Scientist: The target is a YqcC-like domain-containing protein from Gammaproteobacteria.

Target sequence: MTKRTQLAGLLDDLQTELDQQGLWESMPPAPSAFDSQTPFFADTMAFTQWLQWVFIARFRAILDAQHPLPGQCDVAPMAEEALKEMDQETTQIIALLKQFDDHF

Starting nanobody, numbered sequentially along the chain: QVQLQESGGGLVQPGGSLRLSCSASGSVSSILIAGWYRQALGKQRELVANIAYDGNTNYIDSVKGRFTISRDNAKNMVYLQMNSLKPEDTAVYFCNAYIFLPGRALDIYNYWGQGTQVTVSS

Backbone model:
Amino acid sequence: MTKRTQLAGLLDDLQTELDQQGLWESMPPAPSAFDSQTPFFADTMAFTQWLQWVFIARFRAILDAQHPLPGQCDVAPMAEEALKEMDQETTQIIALLKQFDDHF
Amino acid sequence: QVQLQESGGGLVQPGGSLRLSCSASGSVSSILIAGWYRQALGKQRELVANIAYDGNTNYIDSVKGRFTISRDNAKNMVYLQMNSLKPEDTAVYFCNAYIFLPGRALDIYNYWGQGTQVTVSS
Repeated sequence: MTKRTQLAGLLDDLQTELDQQGLWESMPPAPSAFDSQTPFFADTMAFTQWLQWVFIARFRAILDAQHPLPGQCDVAPMAEEALKEMDQETTQIIALLKQFDDHF
Repeated sequence: QVQLQESGGGLVQPGGSLRLSCSASGSVSSILIAGWYRQALGKQRELVANIAYDGNTNYIDSVKGRFTISRDNAKNMVYLQMNSLKPEDTAVYFCNAYIFLPGRALDIYNYWGQGTQVTVSS
């Protein structure tokens, strides 16, 4: 499988896992939530919201348009920190993000 | 530089329809989230509708069922179809978008259009 096909599959799996854990939302945040200058928009949205509305959305847009991939991606360390005290099972989310990061 | 340009405003009778367009031009990789705001004379600007990359939408209650926001990702276009227009919809309508630039993985930049006048009067 190509790198891009593998990345698309990981985004699909990440969406499926977020949905299974009750973390996938059906309505976007208010536009002002995207005005944050804090890493991962931690002051305006939860990390799983940032994954859905910024991270997954961005990479789907890159893949849909066949644009060049960024040179670096290192999201798994923040996922480990942000998700460590959640009630939901987050092991698979973190594993998928590690696999995603490894392509970069 | 990225520029947002609205079009489609005008004068219409109550019950009529207008379609607003917002074009994002310049160095645009993708539009993350876009919205339409409106500002009536003497009032604060208010959100009307927004739309995420995947097509999920949100509307204020006063326009639900009458207005439809949509987007064309390939053309970097955002639209607002306004049906069953009422005099209280009279306002300047502004396009707003949060945009990714080429070569910027996750940095998001906010842009506003200059506005287009919508006037609903008999």

Colleague: Every structure and binding effect here is predicted by computation rather than measured.

Scientist: What happens with L32A and A52T in the binder?

Colleague: The variant comes out far behind in the prediction. In the starting design, our template, CDR1's L32 rests on the target's F34 and V54, and CDR2's A52 on its P28 and W53. The variant has no reliable placement, so I can't tell whether trimming leucine or adding a branched threonine is responsible.

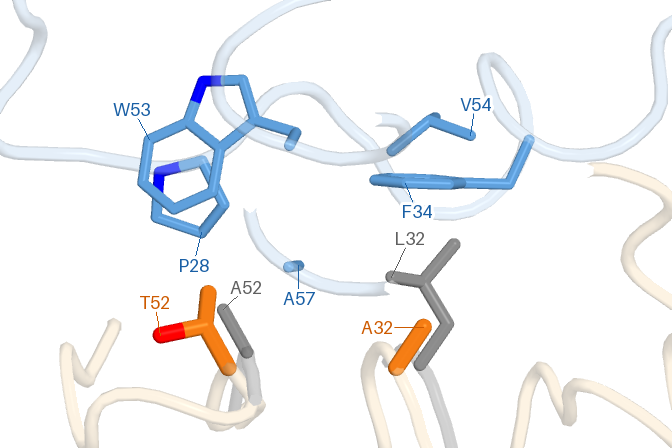
Binder changes L32A and A52T near target F34 and W53, with old side chains gray, new ones orange and target residues blue. The close-ups each come from a single predicted structure, whose polar contacts are dashed; only those that persist from model to model count as bonds in the text.

Scientist: And Y53V with N58D, both in CDR2?

Colleague: The modelled interaction gets much weaker, and its geometry is uncertain. Binder Y53 lies along the target's helical A57, R60 and A61 and hydrogen-bonds to D64, while binder N58 touches target M27 and P28. Valine lacks tyrosine's reach and hydroxyl, which may matter, but the new charge is a suspect too.

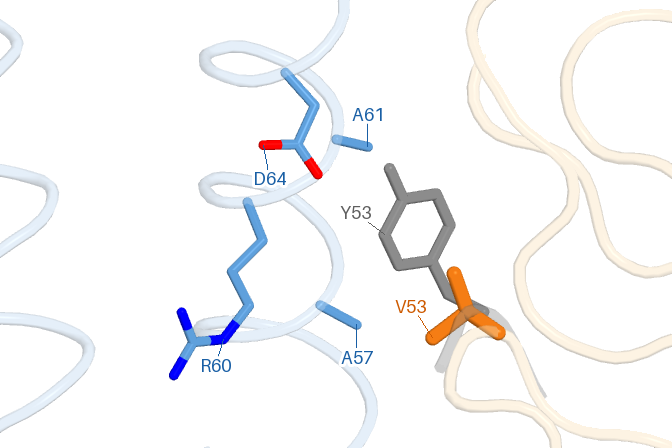
Binder Y53V beside target A57, R60, A61 and D64.

Scientist: How about A52M with F100W?

Colleague: That pair is computed to be strongly unfavorable. Both enlarge side chains already touching the target: A52 against its P28 and W53, and CDR3's F100 against its R58. Crowding is plausible, though no dependable complex emerges to show it.

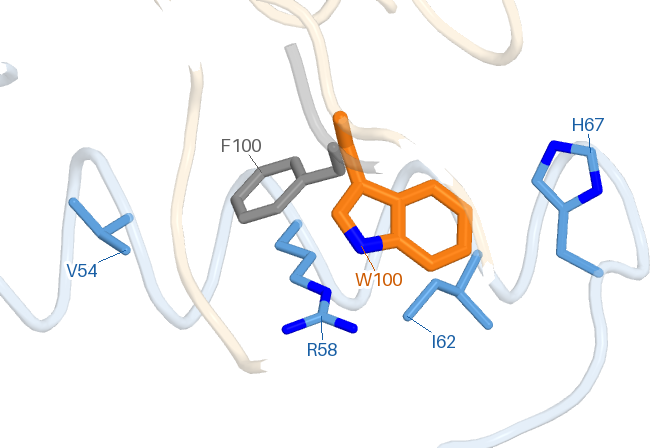
Binder F100W near target V54, R58, I62 and H67.

Scientist: What does I33W do alone?

Colleague: It falls far behind in the prediction. CDR1's I33 sits against the target's F34, and with tryptophan there the binder finds no convincing fit. The double ring is probably too bulky for that space.

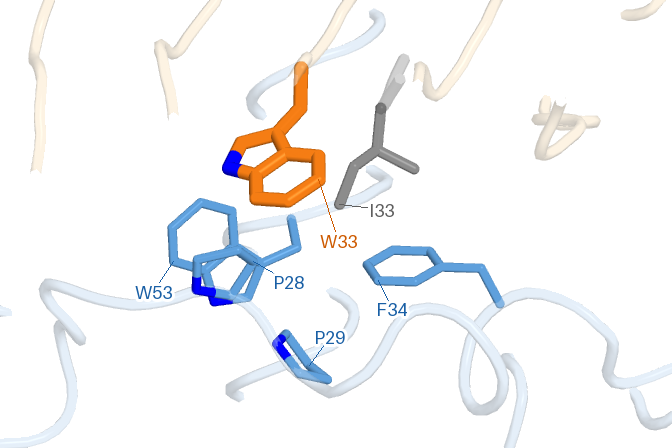
Binder I33W among target P28, P29, F34 and W53.

Scientist: Suppose I33W comes with Y53R?

Colleague: Again the modelled interaction is much weaker, with no trustworthy arrangement. The original residues meet target F34 and the helix around A61, respectively. Since I33W does this much damage alone, we learn little about the arginine.

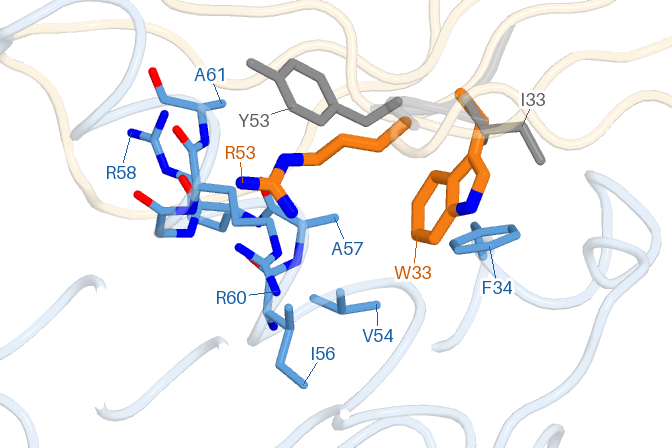
Binder Y53R and I33W laid onto the template's pose, near target F34, A57, R60 and A61.

Scientist: Then Y53R with A105L?

Colleague: This variant is computed to be unfavorable. Binder R53 forms a salt bridge with target D64 and still touches A61, but loses tyrosine's contacts with A57 and R60. In CDR3, L105 keeps alanine's contacts with target R58 and P70 and adds F59. Other contacts shift both ways. The salt bridge may not repay the loss of the ring, though the two changes aren't separated here.

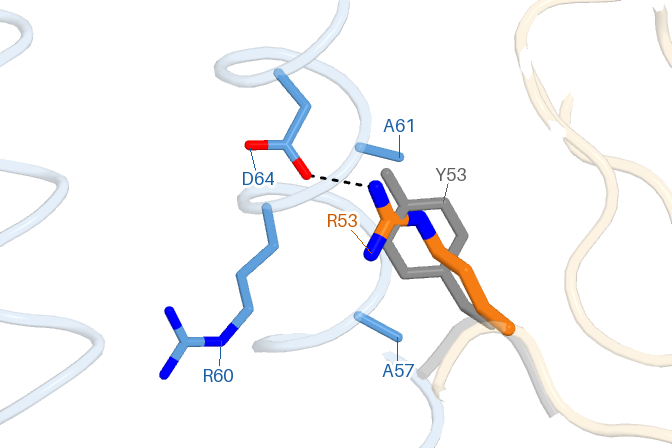
Binder Y53R facing target A57, R60, A61 and D64.

Scientist: What about L32W and N58Q?

Colleague: They come out well behind in the prediction, by a large margin, and the binder's position is unresolved. Tryptophan may overfill L32's place against target F34 and V54. However, glutamine also lengthens the side chain beside target M27 and P28, so either could contribute.

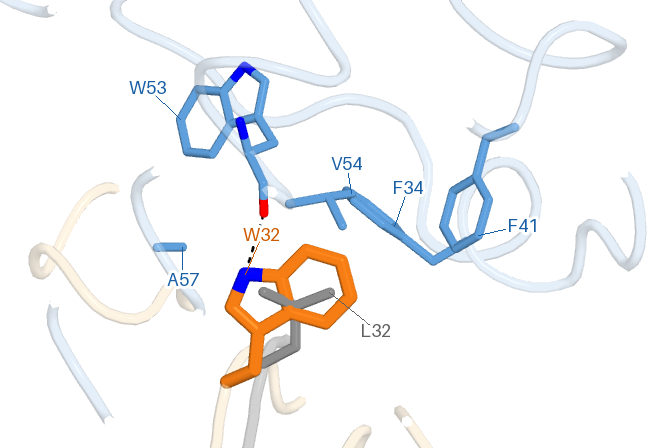
Binder L32W near target F34, F41, W53 and V54.

Scientist: How do S29Q and A105V fare?

Colleague: The modelled interaction gets weaker. CDR1's S29 hydrogen-bonds to target R58 and H67, whereas glutamine keeps only H67, lying against it and bonding through the backbone. V105 reaches nothing beyond what alanine does. Binder S30 and Y98 also lose hydrogen bonds, to target R58 and D35, so a thinner polar network may be the cost.

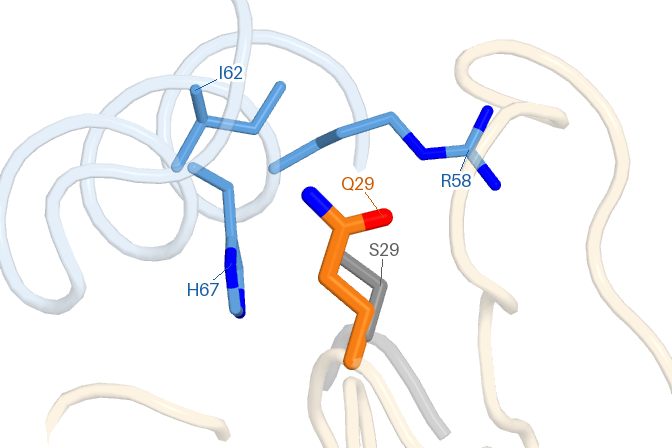
Binder S29Q near target R58, I62 and H67.

Scientist: And S30W, in CDR1?

Colleague: It is computed to be unfavorable. Serine's hydrogen bond to target R58 gives way to contacts with A57, R60, A61 and D64, the patch binder Y53 occupies in the template. Y53 now reaches target Q52 and W53, while binder S29 loses its bond to R58. Tryptophan appears to displace existing contacts as it makes its own.

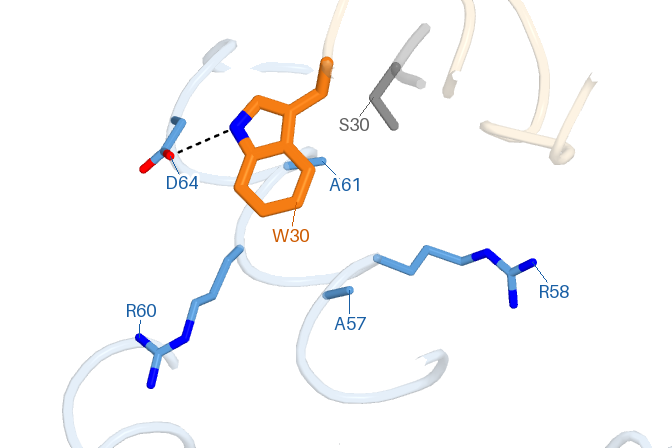
Binder S30W beside target A57, R58, R60, A61 and D64.

Scientist: What about I33L with L106F?

Colleague: This pair comes out ahead in the prediction and becomes the template. Binder L33 keeps target F34 and adds P28 and P31. In CDR3, F106 keeps leucine's contacts with target W50 and R58 and adds F55 and F59, an aromatic patch that should suit a phenyl ring. That seems to outweigh contacts lost at binder L32, L47 and N50, though neither change can claim sole credit.

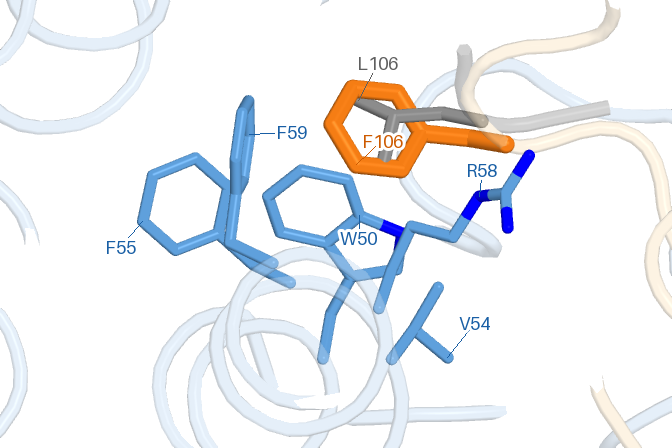
Binder L106F among target W50, V54, F55, R58 and F59.

Scientist: On that template, N58D and R104Y?

Colleague: The prediction is essentially unchanged, so the template stays. Binder D58 touches target P28 as well as asparagine's partner M27. CDR3's R104 bonds through its backbone to target R58, which tyrosine only grazes. The small gains and losses may cancel.

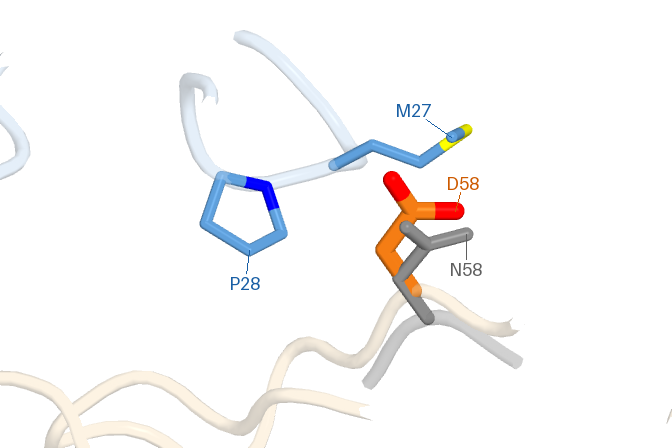
Binder N58D beside target M27 and P28.

Scientist: What does A105L do by itself?

Colleague: The modelled interaction gets stronger, and the change is carried forward. Leucine retains the backbone hydrogen bond to target R58 and the contact with P70, and extends to F59. That added hydrophobic contact probably explains the gain, despite binder S30 losing its bond to R58. It also points to Y53R as the earlier pairing's liability, although the template differs.

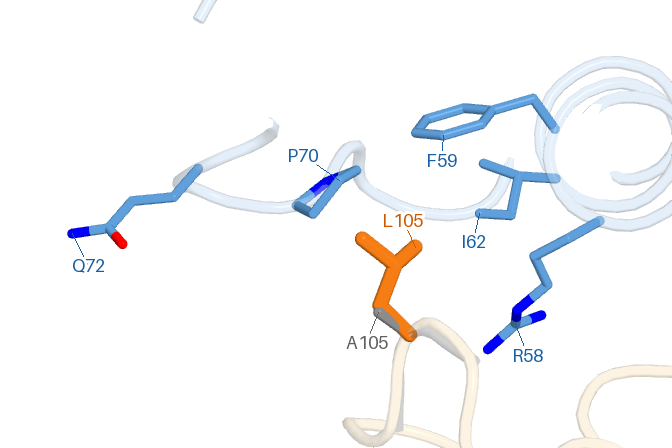
Binder A105L near target R58, F59, I62 and P70.

Scientist: How about N50K with Y98R?

Colleague: Those are computed to be highly unfavorable, leaving no credible docked structure. CDR2's N50 only brushes target P28 and P31, but CDR3's Y98 lies against P31, F34 and D35 and hydrogen-bonds to D35 and the P31 backbone. Arginine might look attractive beside an aspartate, yet it sacrifices the ring, and lysine brings another charge near a largely nonpolar patch.

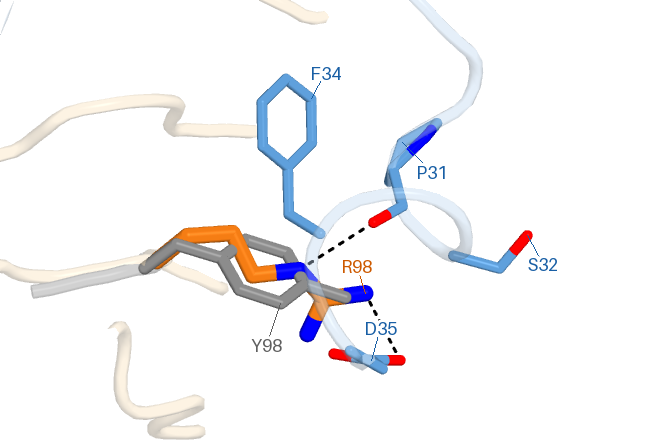
Binder Y98R near target P31, S32, F34 and D35.

Scientist: And Y98F with L105F?

Colleague: The variant lands far behind in the prediction. Binder F98 keeps the ring contacts but, lacking a hydroxyl, loses both hydrogen bonds. F105 trades target F59 for I62, while binder F100 loses target V54 and L101 its backbone bond to R58. Both the missing hydroxyl and a disturbed CDR3 could contribute.

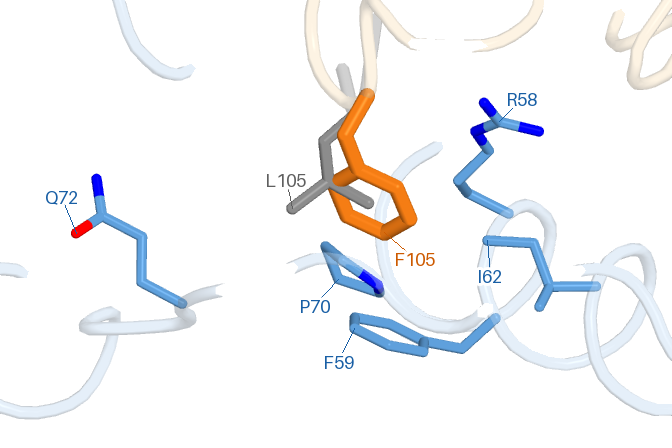
Binder L105F near target R58, F59, I62 and P70.

Scientist: What of L101P and G103S, in CDR3?

Colleague: They come out level in the prediction and aren't kept. Proline preserves position 101's backbone bond to target R58, suggesting the leucine side chain matters little. Glycine has no stable contact, and serine scarcely reaches R58. Binder R104 loses its bond to that arginine, while F106 gains target V54.

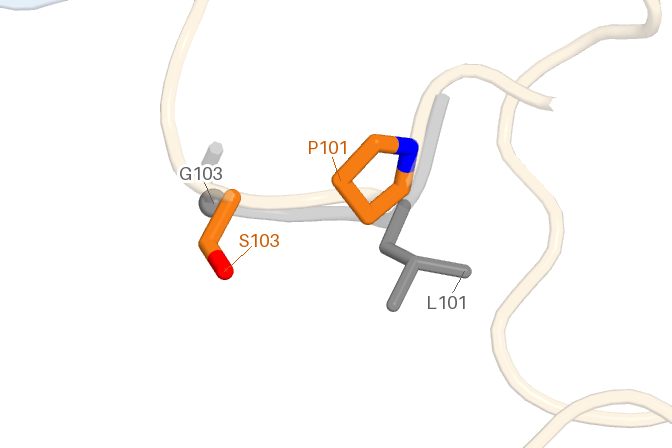
Binder L101P and G103S, with no target residue close enough to draw.

Scientist: And Y109E with N110S?

Colleague: The modelled interaction stays about the same, as does the template. At the end of CDR3, neither tyrosine nor glutamate at 109 holds a lasting contact, and both residues at 110 merely skim target D35. These positions look peripheral, although a few contacts shift elsewhere.

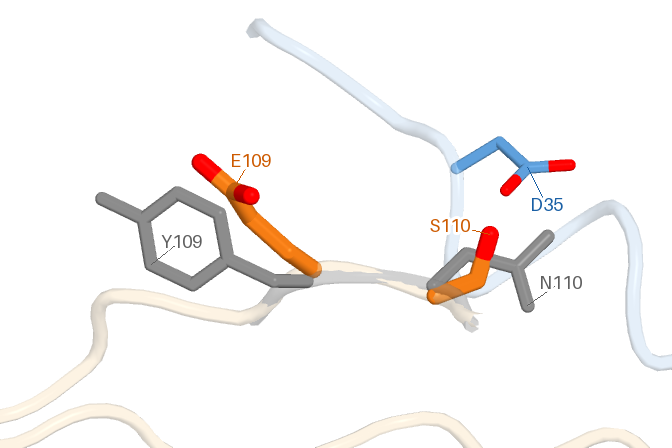
Binder N110S and Y109E, with target D35.

Scientist: What happens with L32A and N56A?

Colleague: The pair is computed to be favorable and joins the template. Binder A32 still touches target F34, and CDR2's A56 still touches target W53. Binder F106 gains target V54, while S29 loses its bond to H67. Smaller side chains may let the surfaces settle together, but the contacts don't clearly explain the gain. It does cast suspicion on A52T, L32A's earlier partner, though on a different template.

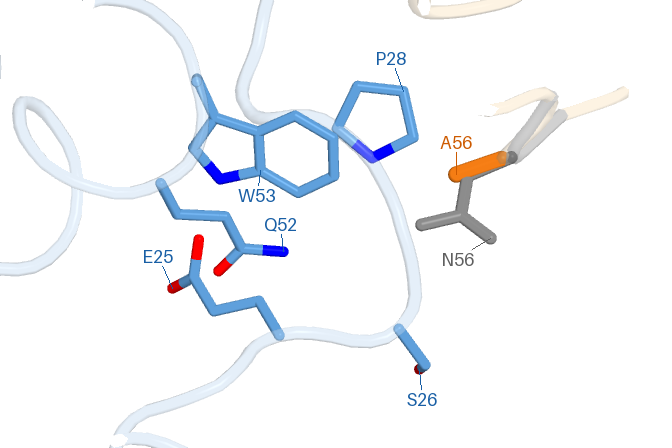
Binder N56A near target S26, P28, Q52 and W53.

Scientist: How do L33E and A56H compare?

Colleague: The modelled interaction becomes far weaker, without a well-defined binding position. Glutamate would put a charge where L33 meets the target's nonpolar P28, P31 and F34, which is probably costly. Histidine also adds bulk beside target W53, so the blame may be shared.

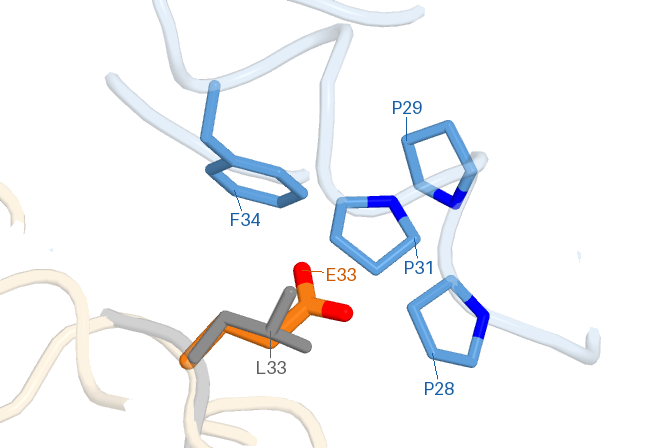
Binder L33E laid onto the template's pose, near target P28, P29, P31 and F34.

Scientist: And S29R with S30R?

Colleague: They are computed to be very unfavorable, and the binder has no reliable orientation. S29 hydrogen-bonds to target R58, and S30 sits just within reach of R58 and A61. Two long, positive side chains there could crowd and repel the target's arginine.

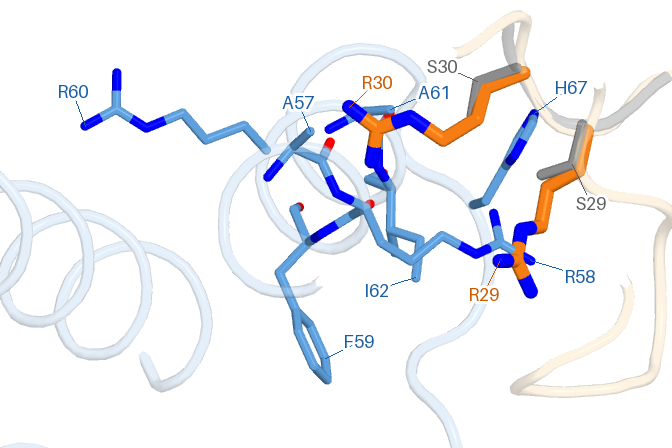
Binder S30R and S29R laid onto the template's pose, near target R58, R60, A61 and H67.

Scientist: Which design is best overall?

Colleague: The one carrying L32A, I33L, N56A, A105L and L106F. It comes out far ahead of the start in the prediction, with a confidently modelled interface.

Final sequence: QVQLQESGGGLVQPGGSLRLSCSASGSVSSIALAGWYRQALGKQRELVANIAYDGATNYIDSVKGRFTISRDNAKNMVYLQMNSLKPEDTAVYFCNAYIFLPGRLFDIYNYWGQGTQVTVSS

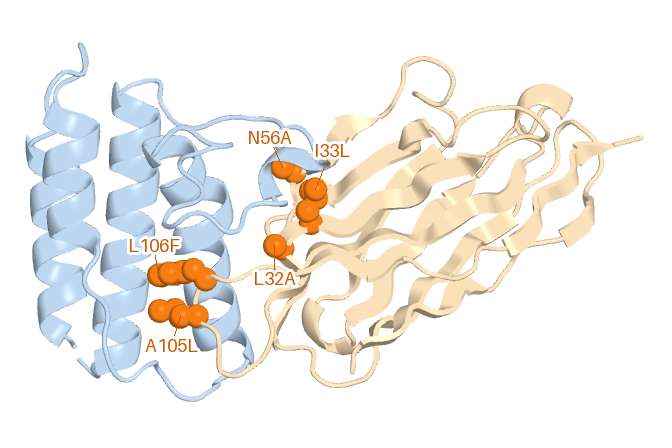
The final complex, with the target pale blue, the binder pale orange and the changed side chains as orange spheres.

Scientist: So what does this target want from a binder?

Colleague: The predictions favor hydrophobic side chains of the right size around a few hydrogen bonds. CDR3 supplies much of the interface: phenylalanine at 106 covers the target's W50, V54, F55, R58 and F59, and leucine at 105 reaches its F59 and P70, supported by binder F100 and I108. Target R58 takes hydrogen bonds from binder S29 and the backbone at 101, 104 and 105.

Around target P31 and F34, they favor leucine at binder position 33 and tyrosine, with its hydroxyl, at 98. Tyrosine at 53 suits target R60, A61 and D64. Small residues fit at binder positions 32, 52 and 56, while 101, 103, 109 and 110 appear tolerant.

They disfavor tryptophan at 30 or 33. Less certainly, because the changes come in pairs, they argue against enlarging 32 or 52, replacing either of those tyrosines, putting charge against the target's P28, P31 and F34, and placing arginines beside its R58.